# Designing a minibinder against a rhodanese-like protein

The starting design is a 93-residue helical minibinder aimed at a rhodanese-like domain-containing protein from a Rhodospirillaceae bacterium.

Target: MIGPSLLFVILLSFSLSQAALSEDAGLMTPETAWQKAENGELLIIDIRTQDEWDETGIAPDAALVSLYSDWGIPNLEFVTEILAALDGDKDKPFALICAGGVRTAFAADLLRDRGFSQVFDIGEGMLGSGDGPGWLARGLPTRECSDCT

Starting binder: NAERSAENRRNRNGGLSPKQQEEKRKELEELIKEAQEIIKELIEDPSKKKEGRKKLKKVMKRRLKIPTRDNYALFPPSFILALLISEAEKLLQ

Folding the sequences together gives this model.
Amino acid sequence: MIGPSLLFVILLSFSLSQAALSEDAGLMTPETAWQKAENGELLIIDIRTQDEWDETGIAPDAALVSLYSDWGIPNLEFVTEILAALDGDKDKPFALICAGGVRTAFAADLLRDRGFSQVFDIGEGMLGSGDGPGWLARGLPTRECSDCT
Amino acid sequence: NAERSAENRRNRNGGLSPKQQEEKRKELEELIKEAQEIIKELIEDPSKKKEGRKKLKKVMKRRLKIPTRDNYALFPPSFILALLISEAEKLLQ
């Protein structure tokens, strides 16, 4: 496992066009995202609505940038607010999370088109998807979102 | 909550058959074309605001009948339509 498997992974990582694709279009598990966020290496951005944040809580230290409101109104400042959460740095790594991976799949493509270079997608979401059971079912920590109301 | 989680997962396709999903996708495409035409008309002739508002209200009503939040095939066109509606509203101010 150590030598051949690690060398294969390293070689795939150095293929510029294949590096992004070999990471499954930036998919990241909730556990990996939590470990990186806990270490200060990744900002998690929750793009759900206010009602959803109130219902489940949020990942600790997550930034909150709604893609659209509970009333279906798009956040026209979404890209600007994402950039502000990254302190103006489009190269800073971050991971998006929503309920079941639909909204983050769309948002990740949008942001990559806007020049964000390290966009990760927590495809399992808070509630689970076809990719896996999700943040909550995995027992990862949350905090109450009292300031979100 | 687990009930909302299960509902959201089931709604990745919105609980729609392939035929129902294709029917709704085509309706969203038609609404996108209608919103684009409203925008074009308002840019070319700003005096058509009253007519534009009337047309836009019909587009908005039809969109609301298509729940798409967590439907993978329908969310992208519904979001694009929402952006076009917002653009048309700016032109109608």

The binder sits on the target mainly through helix 4. Its Phe75 and Phe79 lie against target Leu67, Tyr68 and Phe106, with Phe75 also reaching Val102 and Arg103, and Phe79 reaching Pro74. Around them, binder Tyr72 meets target Val102, binder Pro76 meets target Phe106, and binder Ala82 and Leu83 rest on target Pro74. From the preceding loop, binder Arg69 hydrogen-bonds to target Tyr68.

All structures and effects on binding here are computed, not measured. Each design is built on the current lead and compared with it.

## P76F

Binder Pro76, in helix 4, rests against target Phe106 and becomes phenylalanine. The design ranks lower and is dropped. It yields no reliable binding pose, perhaps because a large ring does not fit where the compact proline sat.

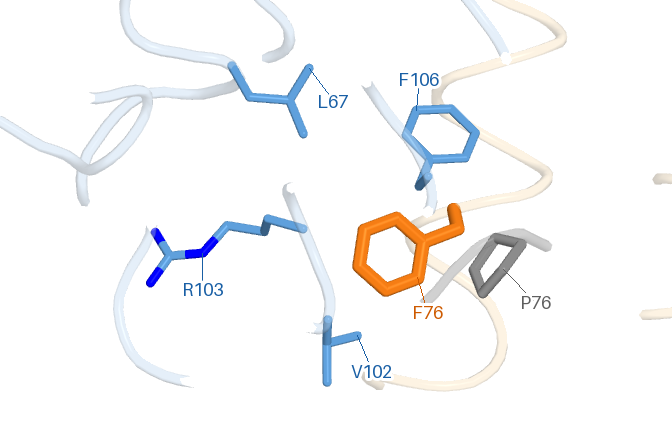
P76F near target Leu67, Val102, Arg103 and Phe106, with the old side chain gray, the new one orange and target residues blue. Here and below, any dashes link polar atoms that lie close in one sampled model; the text counts only contacts that most of the models share.

## R4H/R63Y/F75W

Binder Arg4 in helix 1 has no lasting target contact, Arg63 in helix 3 grazes target Gly72, and Phe75 sits in the middle of the interface. The combination is computed to be unfavorable, so the starting design stays. Its placement is uncertain. Crowding by Trp75 is plausible, but the three effects cannot be separated.

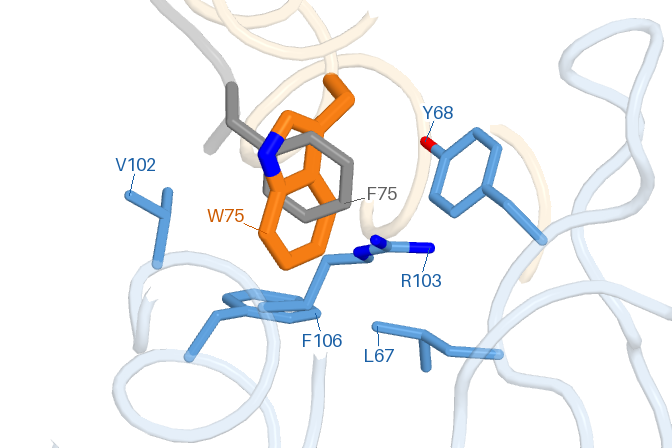
F75W among target Leu67, Tyr68, Val102, Arg103 and Phe106.

## N8W/R69W/F79L

Binder Asn8 in helix 1 makes no consistent contact. Arg69 bonds to target Tyr68 while lying near the like-charged target Arg103, and Phe79 covers target Leu67, Tyr68, Pro74 and Phe106. The modelled interaction gets weaker, and the set is discarded. No dependable pose emerges. Losing the hydrogen bond or shrinking the side chain at 79 could each contribute.

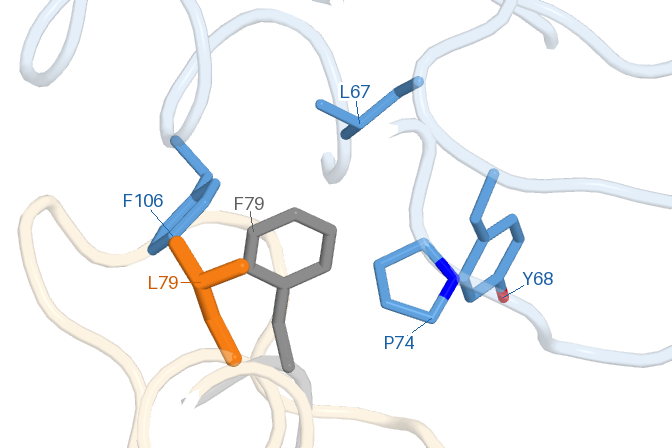
F79L laid onto the earlier pose, with target Leu67, Tyr68, Pro74 and Phe106.

## N1Q

The binder's first residue, which has no stable hold on the target, grows by one methylene. The ranking is about the same, and the lead stands. The pose shifts, but Gln1 finds no partner either.

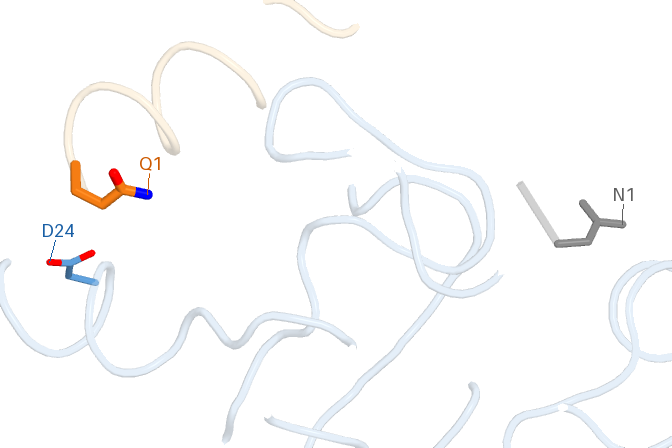
N1Q near target Asp24, with the old binder laid onto the new pose.

## F75M

Methionine replaces the binder's Phe75, which touches target Leu67, Tyr68, Val102, Arg103 and Phe106. This design ranks far higher and becomes the current lead.

Met75 keeps all those partners except Leu67, and the pose shifts. Binder Leu83 leaves target Pro74, while helix 1 gains contacts: binder Arg9 lies against target Gly101 and hydrogen-bonds to its backbone, and binder Arg10 forms a salt bridge with target Asp109. Methionine is hydrophobic but slimmer and more flexible than a ring, which probably lets the binder settle where both helices can engage. The benefit thus seems to arise largely away from the changed residue.

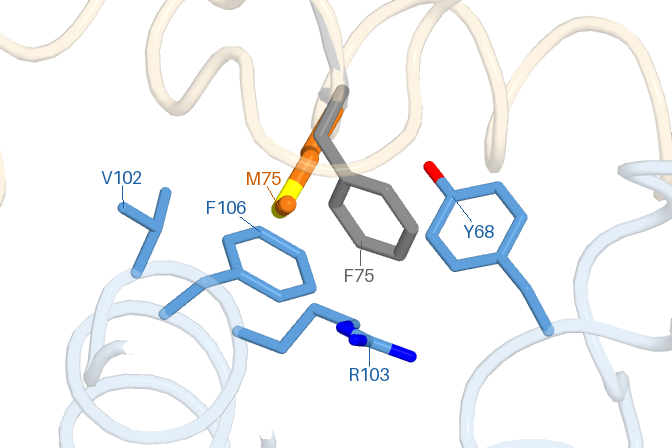
F75M with target Tyr68, Val102, Arg103 and Phe106, the old binder laid onto the new pose.

## D70A

In the current lead, binder Asp70, in the loop before helix 4, forms a salt bridge with target Arg103. With alanine there, the modelled interaction gets much weaker, so Asp70 stays. The variant cannot be placed with confidence. The carboxylate may both anchor the loop and offset the repulsion between binder Arg69 and target Arg103.

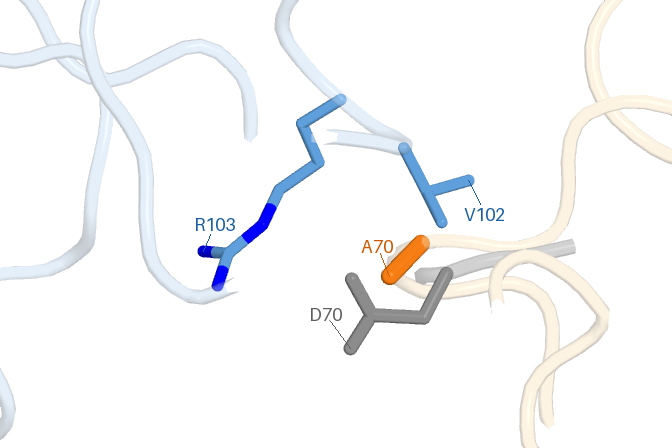
D70A laid onto the earlier pose, beside target Val102 and Arg103.

## R63W

Binder Arg63 now only brushes target Ile73 and Pro74. Tryptophan here is computed to be roughly neutral and is not kept. Its ring does pack against both residues, but target Tyr68 loses its contact with binder Met75 and a hydrogen bond with binder Ser78. The gain and losses may cancel.

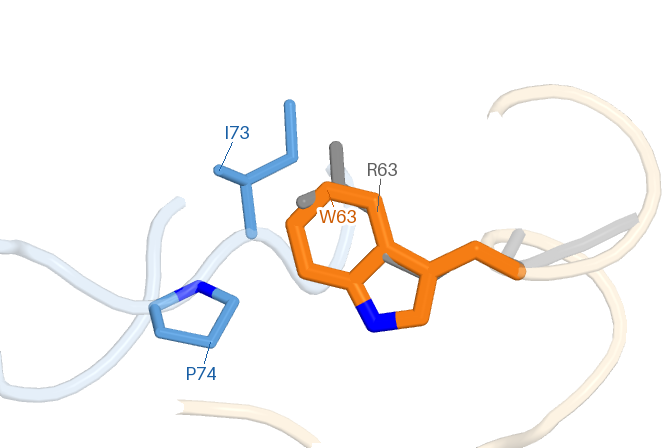
R63W beside target Ile73 and Pro74, with the old binder laid onto the new pose.

## R63K

The same arginine, at the edge of target Ile73 and Pro74, becomes lysine. The design ranks far lower, leaving the lead in place. Lys63 has no regular contact, and the binder adopts a different pose. Positive charge alone is evidently insufficient. The broad, flat groups of arginine and tryptophan may suit this spot, though so light a contact hardly explains so large a drop.

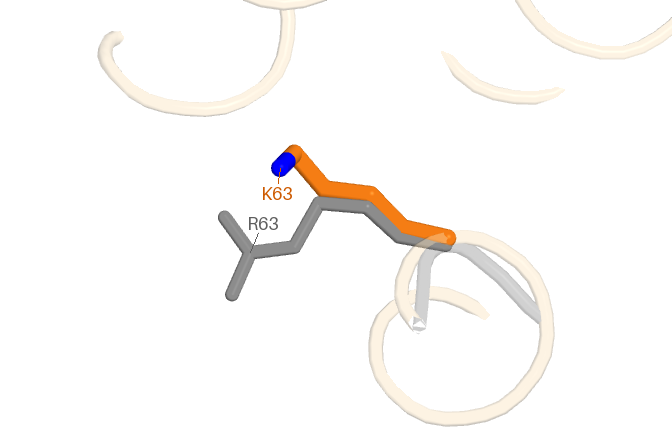
R63K with the old binder laid onto the new pose and no target residue close enough to draw.

## R4N/R12S/E30K

Binder Arg12, in the loop after helix 1, leans on target Val102, while Arg4 and helix 2's Glu30 have no persistent contacts. Together the changes are computed to be favorable, and all three carry forward. Ser12 still touches Val102, and the other two remain uninvolved. A small residue might fit more easily beside that valine, but the contacts reveal no cause and no single change can be credited.

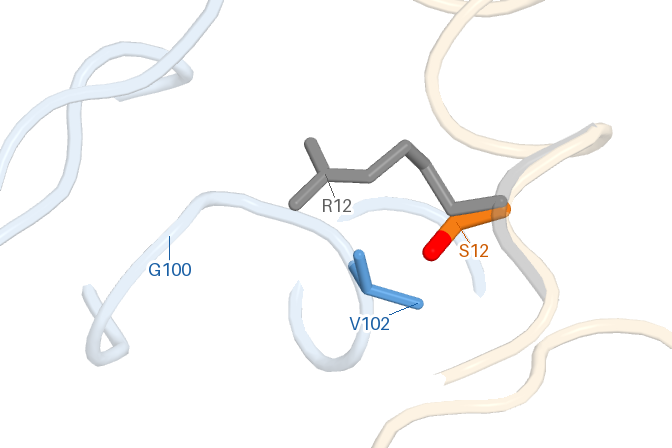
R12S beside target Gly100 and Val102.

## R10W

Tryptophan replaces binder Arg10, the helix 1 salt-bridge partner of target Asp109. The change is computed to be strongly unfavorable and is rejected. The binder docks differently, with Trp10 against target Tyr68 and Arg103. The charge pair probably helps position helix 1, and aromatic packing elsewhere does not make up for it.

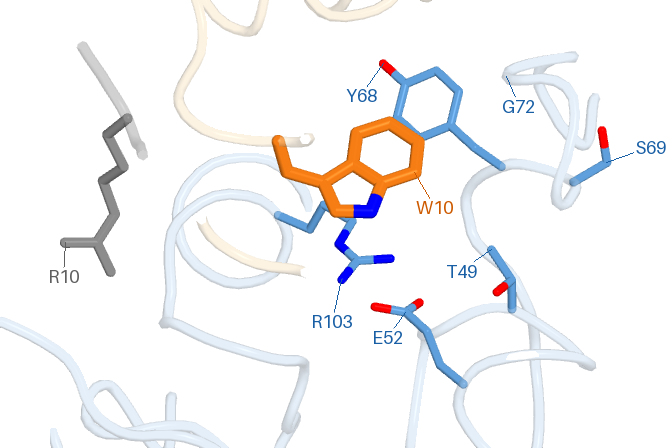
R10W with the old binder laid onto the new pose, near target Thr49, Glu52, Tyr68, Ser69, Gly72 and Arg103.

## E51K

This change reverses the charge of binder Glu51, a helix 3 residue clear of the target. The modelled interaction is essentially unchanged, as is the lead. Lys51 also makes no contact, so its charge probably matters little.

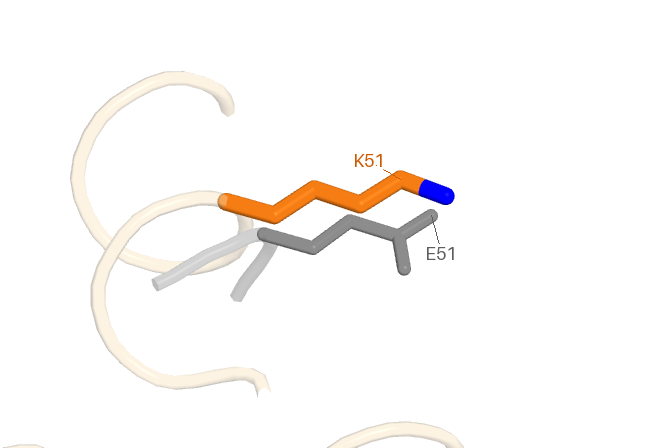
E51K, with no target residue close enough to draw.

## P77L

Binder Pro77 lies in helix 4 beside the interface residues but has no steady target contact itself. With leucine, the modelled interaction gets stronger, making this the current lead.

Leu77 does not engage the target either. Instead, target Tyr68 gains a hydrogen bond with binder Thr68, while losing its bond to binder Ser78 and its packing with binder Met75. Proline restricts the backbone and lacks an amide hydrogen, so replacing it may let the helix and preceding loop settle differently.

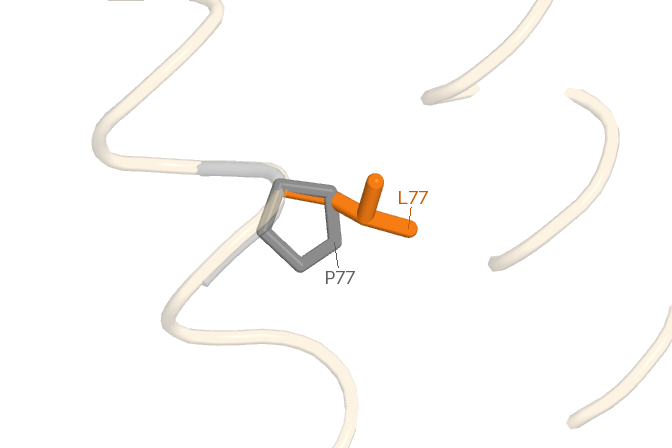
P77L with the old binder laid onto the new pose and no target residue near enough to show.

## V59I

Binder Val59, in helix 3 and out of contact with the target, gains a carbon. The design ranks about level and is set aside. Ile59 likewise stays off the interface.

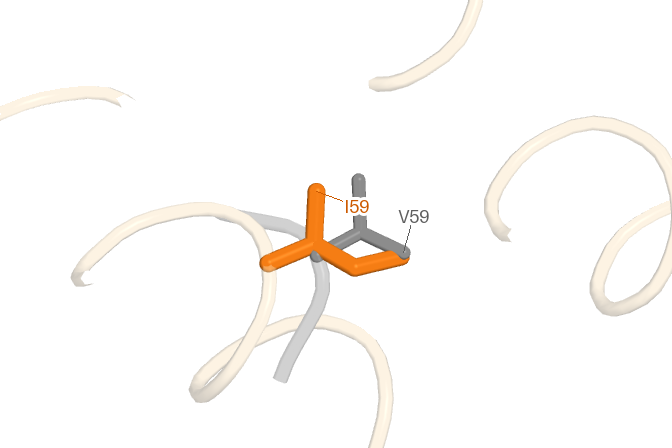
V59I, with no target residue within drawing range.

## E89K

Near the end of helix 4, binder Glu89 has no regular target partner. Lysine is computed to make little difference, so the lead holds. Lys89 touches nothing on the target consistently. Elsewhere, binder Arg63 gains packing on target Ile73 and binder Leu83 loses it on target Leu76, possibly an even trade.

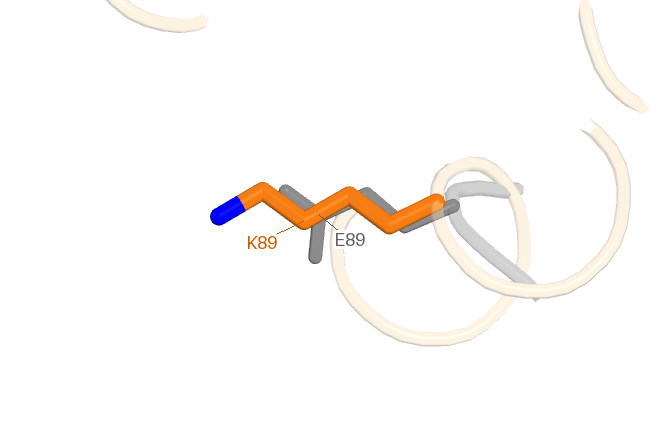
E89K, with no target residue close enough to show.

## M60E

This change puts a negative charge in place of binder Met60, another helix 3 residue without a lasting target contact. The ranking barely moves, and the methionine stays. Glu60 forms no interaction with the target.

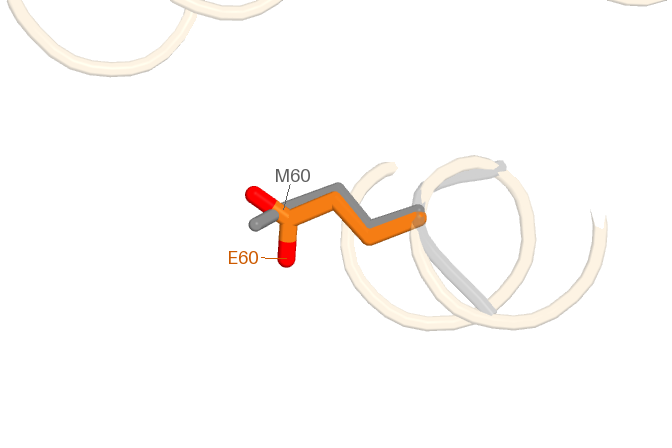
M60E, with no target residue near enough to draw.

## E51K revisited

Binder Glu51, still clear of the target, becomes lysine in the lead that carries Leu77. The result is computed to be neutral again and is not adopted. Lys51 remains unengaged, while the contacts of binder Met75 and Ser78 with target Tyr68 return. That they reappear at the same rank suggests they are not decisive.

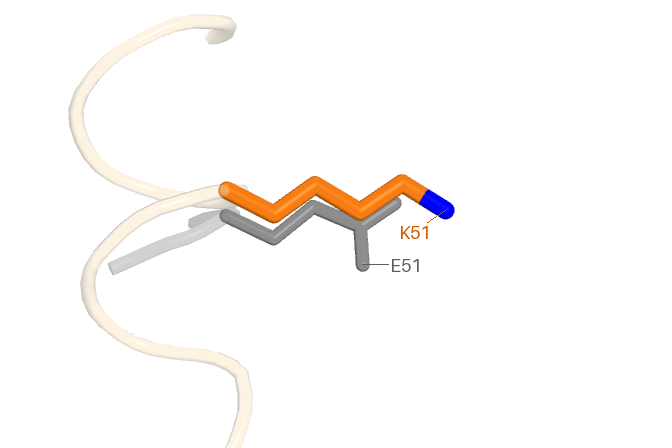
E51K in the Leu77 background, with no target residue close enough to draw.

## What this target wants

The best design carries R4N/R12S/E30K/F75M/P77L. It ranks far higher than the start, and its interface is predicted with confidence.

Final binder: NAENSAENRRNSNGGLSPKQQEEKRKELEKLIKEAQEIIKELIEDPSKKKEGRKKLKKVMKRRLKIPTRDNYALMPLSFILALLISEAEKLLQ

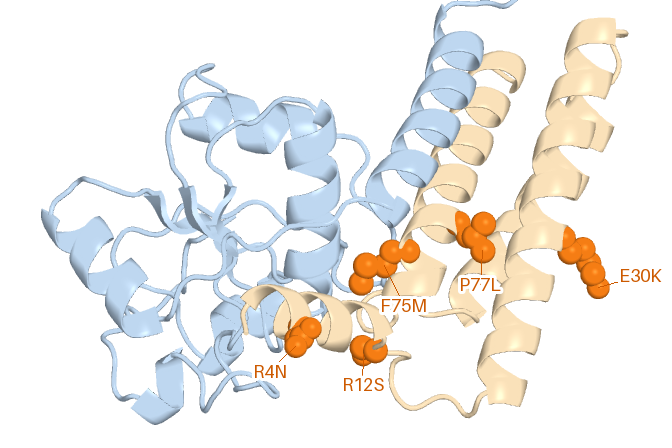
The final complex, with the target pale blue, the binder pale orange and the changed side chains as orange spheres.

The predictions favor a hydrophobic helix 4 face over the target patch around Leu67, Tyr68, Pro74, Val102 and Phe106. On the binder, that means flexible methionine at 75 and compact proline at 76. Phe79 spans the patch, although it was never changed alone, and Ala82 and Leu83 extend the contact to target Leu76. At 77, leucine is preferred to proline, apparently indirectly.

Around this core, the modelled interface uses complementary charges. Binder Arg9 pairs with target Asp121 and Asp131, and binder Ser5 also bonds to Asp131. Target Asp109 takes a salt bridge from binder Arg10 and a hydrogen bond from binder Tyr72. In the loop, binder Arg69 pairs with target Glu52 and binder Thr68 bonds to target Tyr68. Binder Asp70 appears worth keeping, although its salt bridge is not among the final contacts.

The predictions argue against phenylalanine at binder position 76, lysine at 63, and giving up the charges at 10 or 70. The substitutions tried at 1, 51, 59, 60 and 89 offer no computed gain.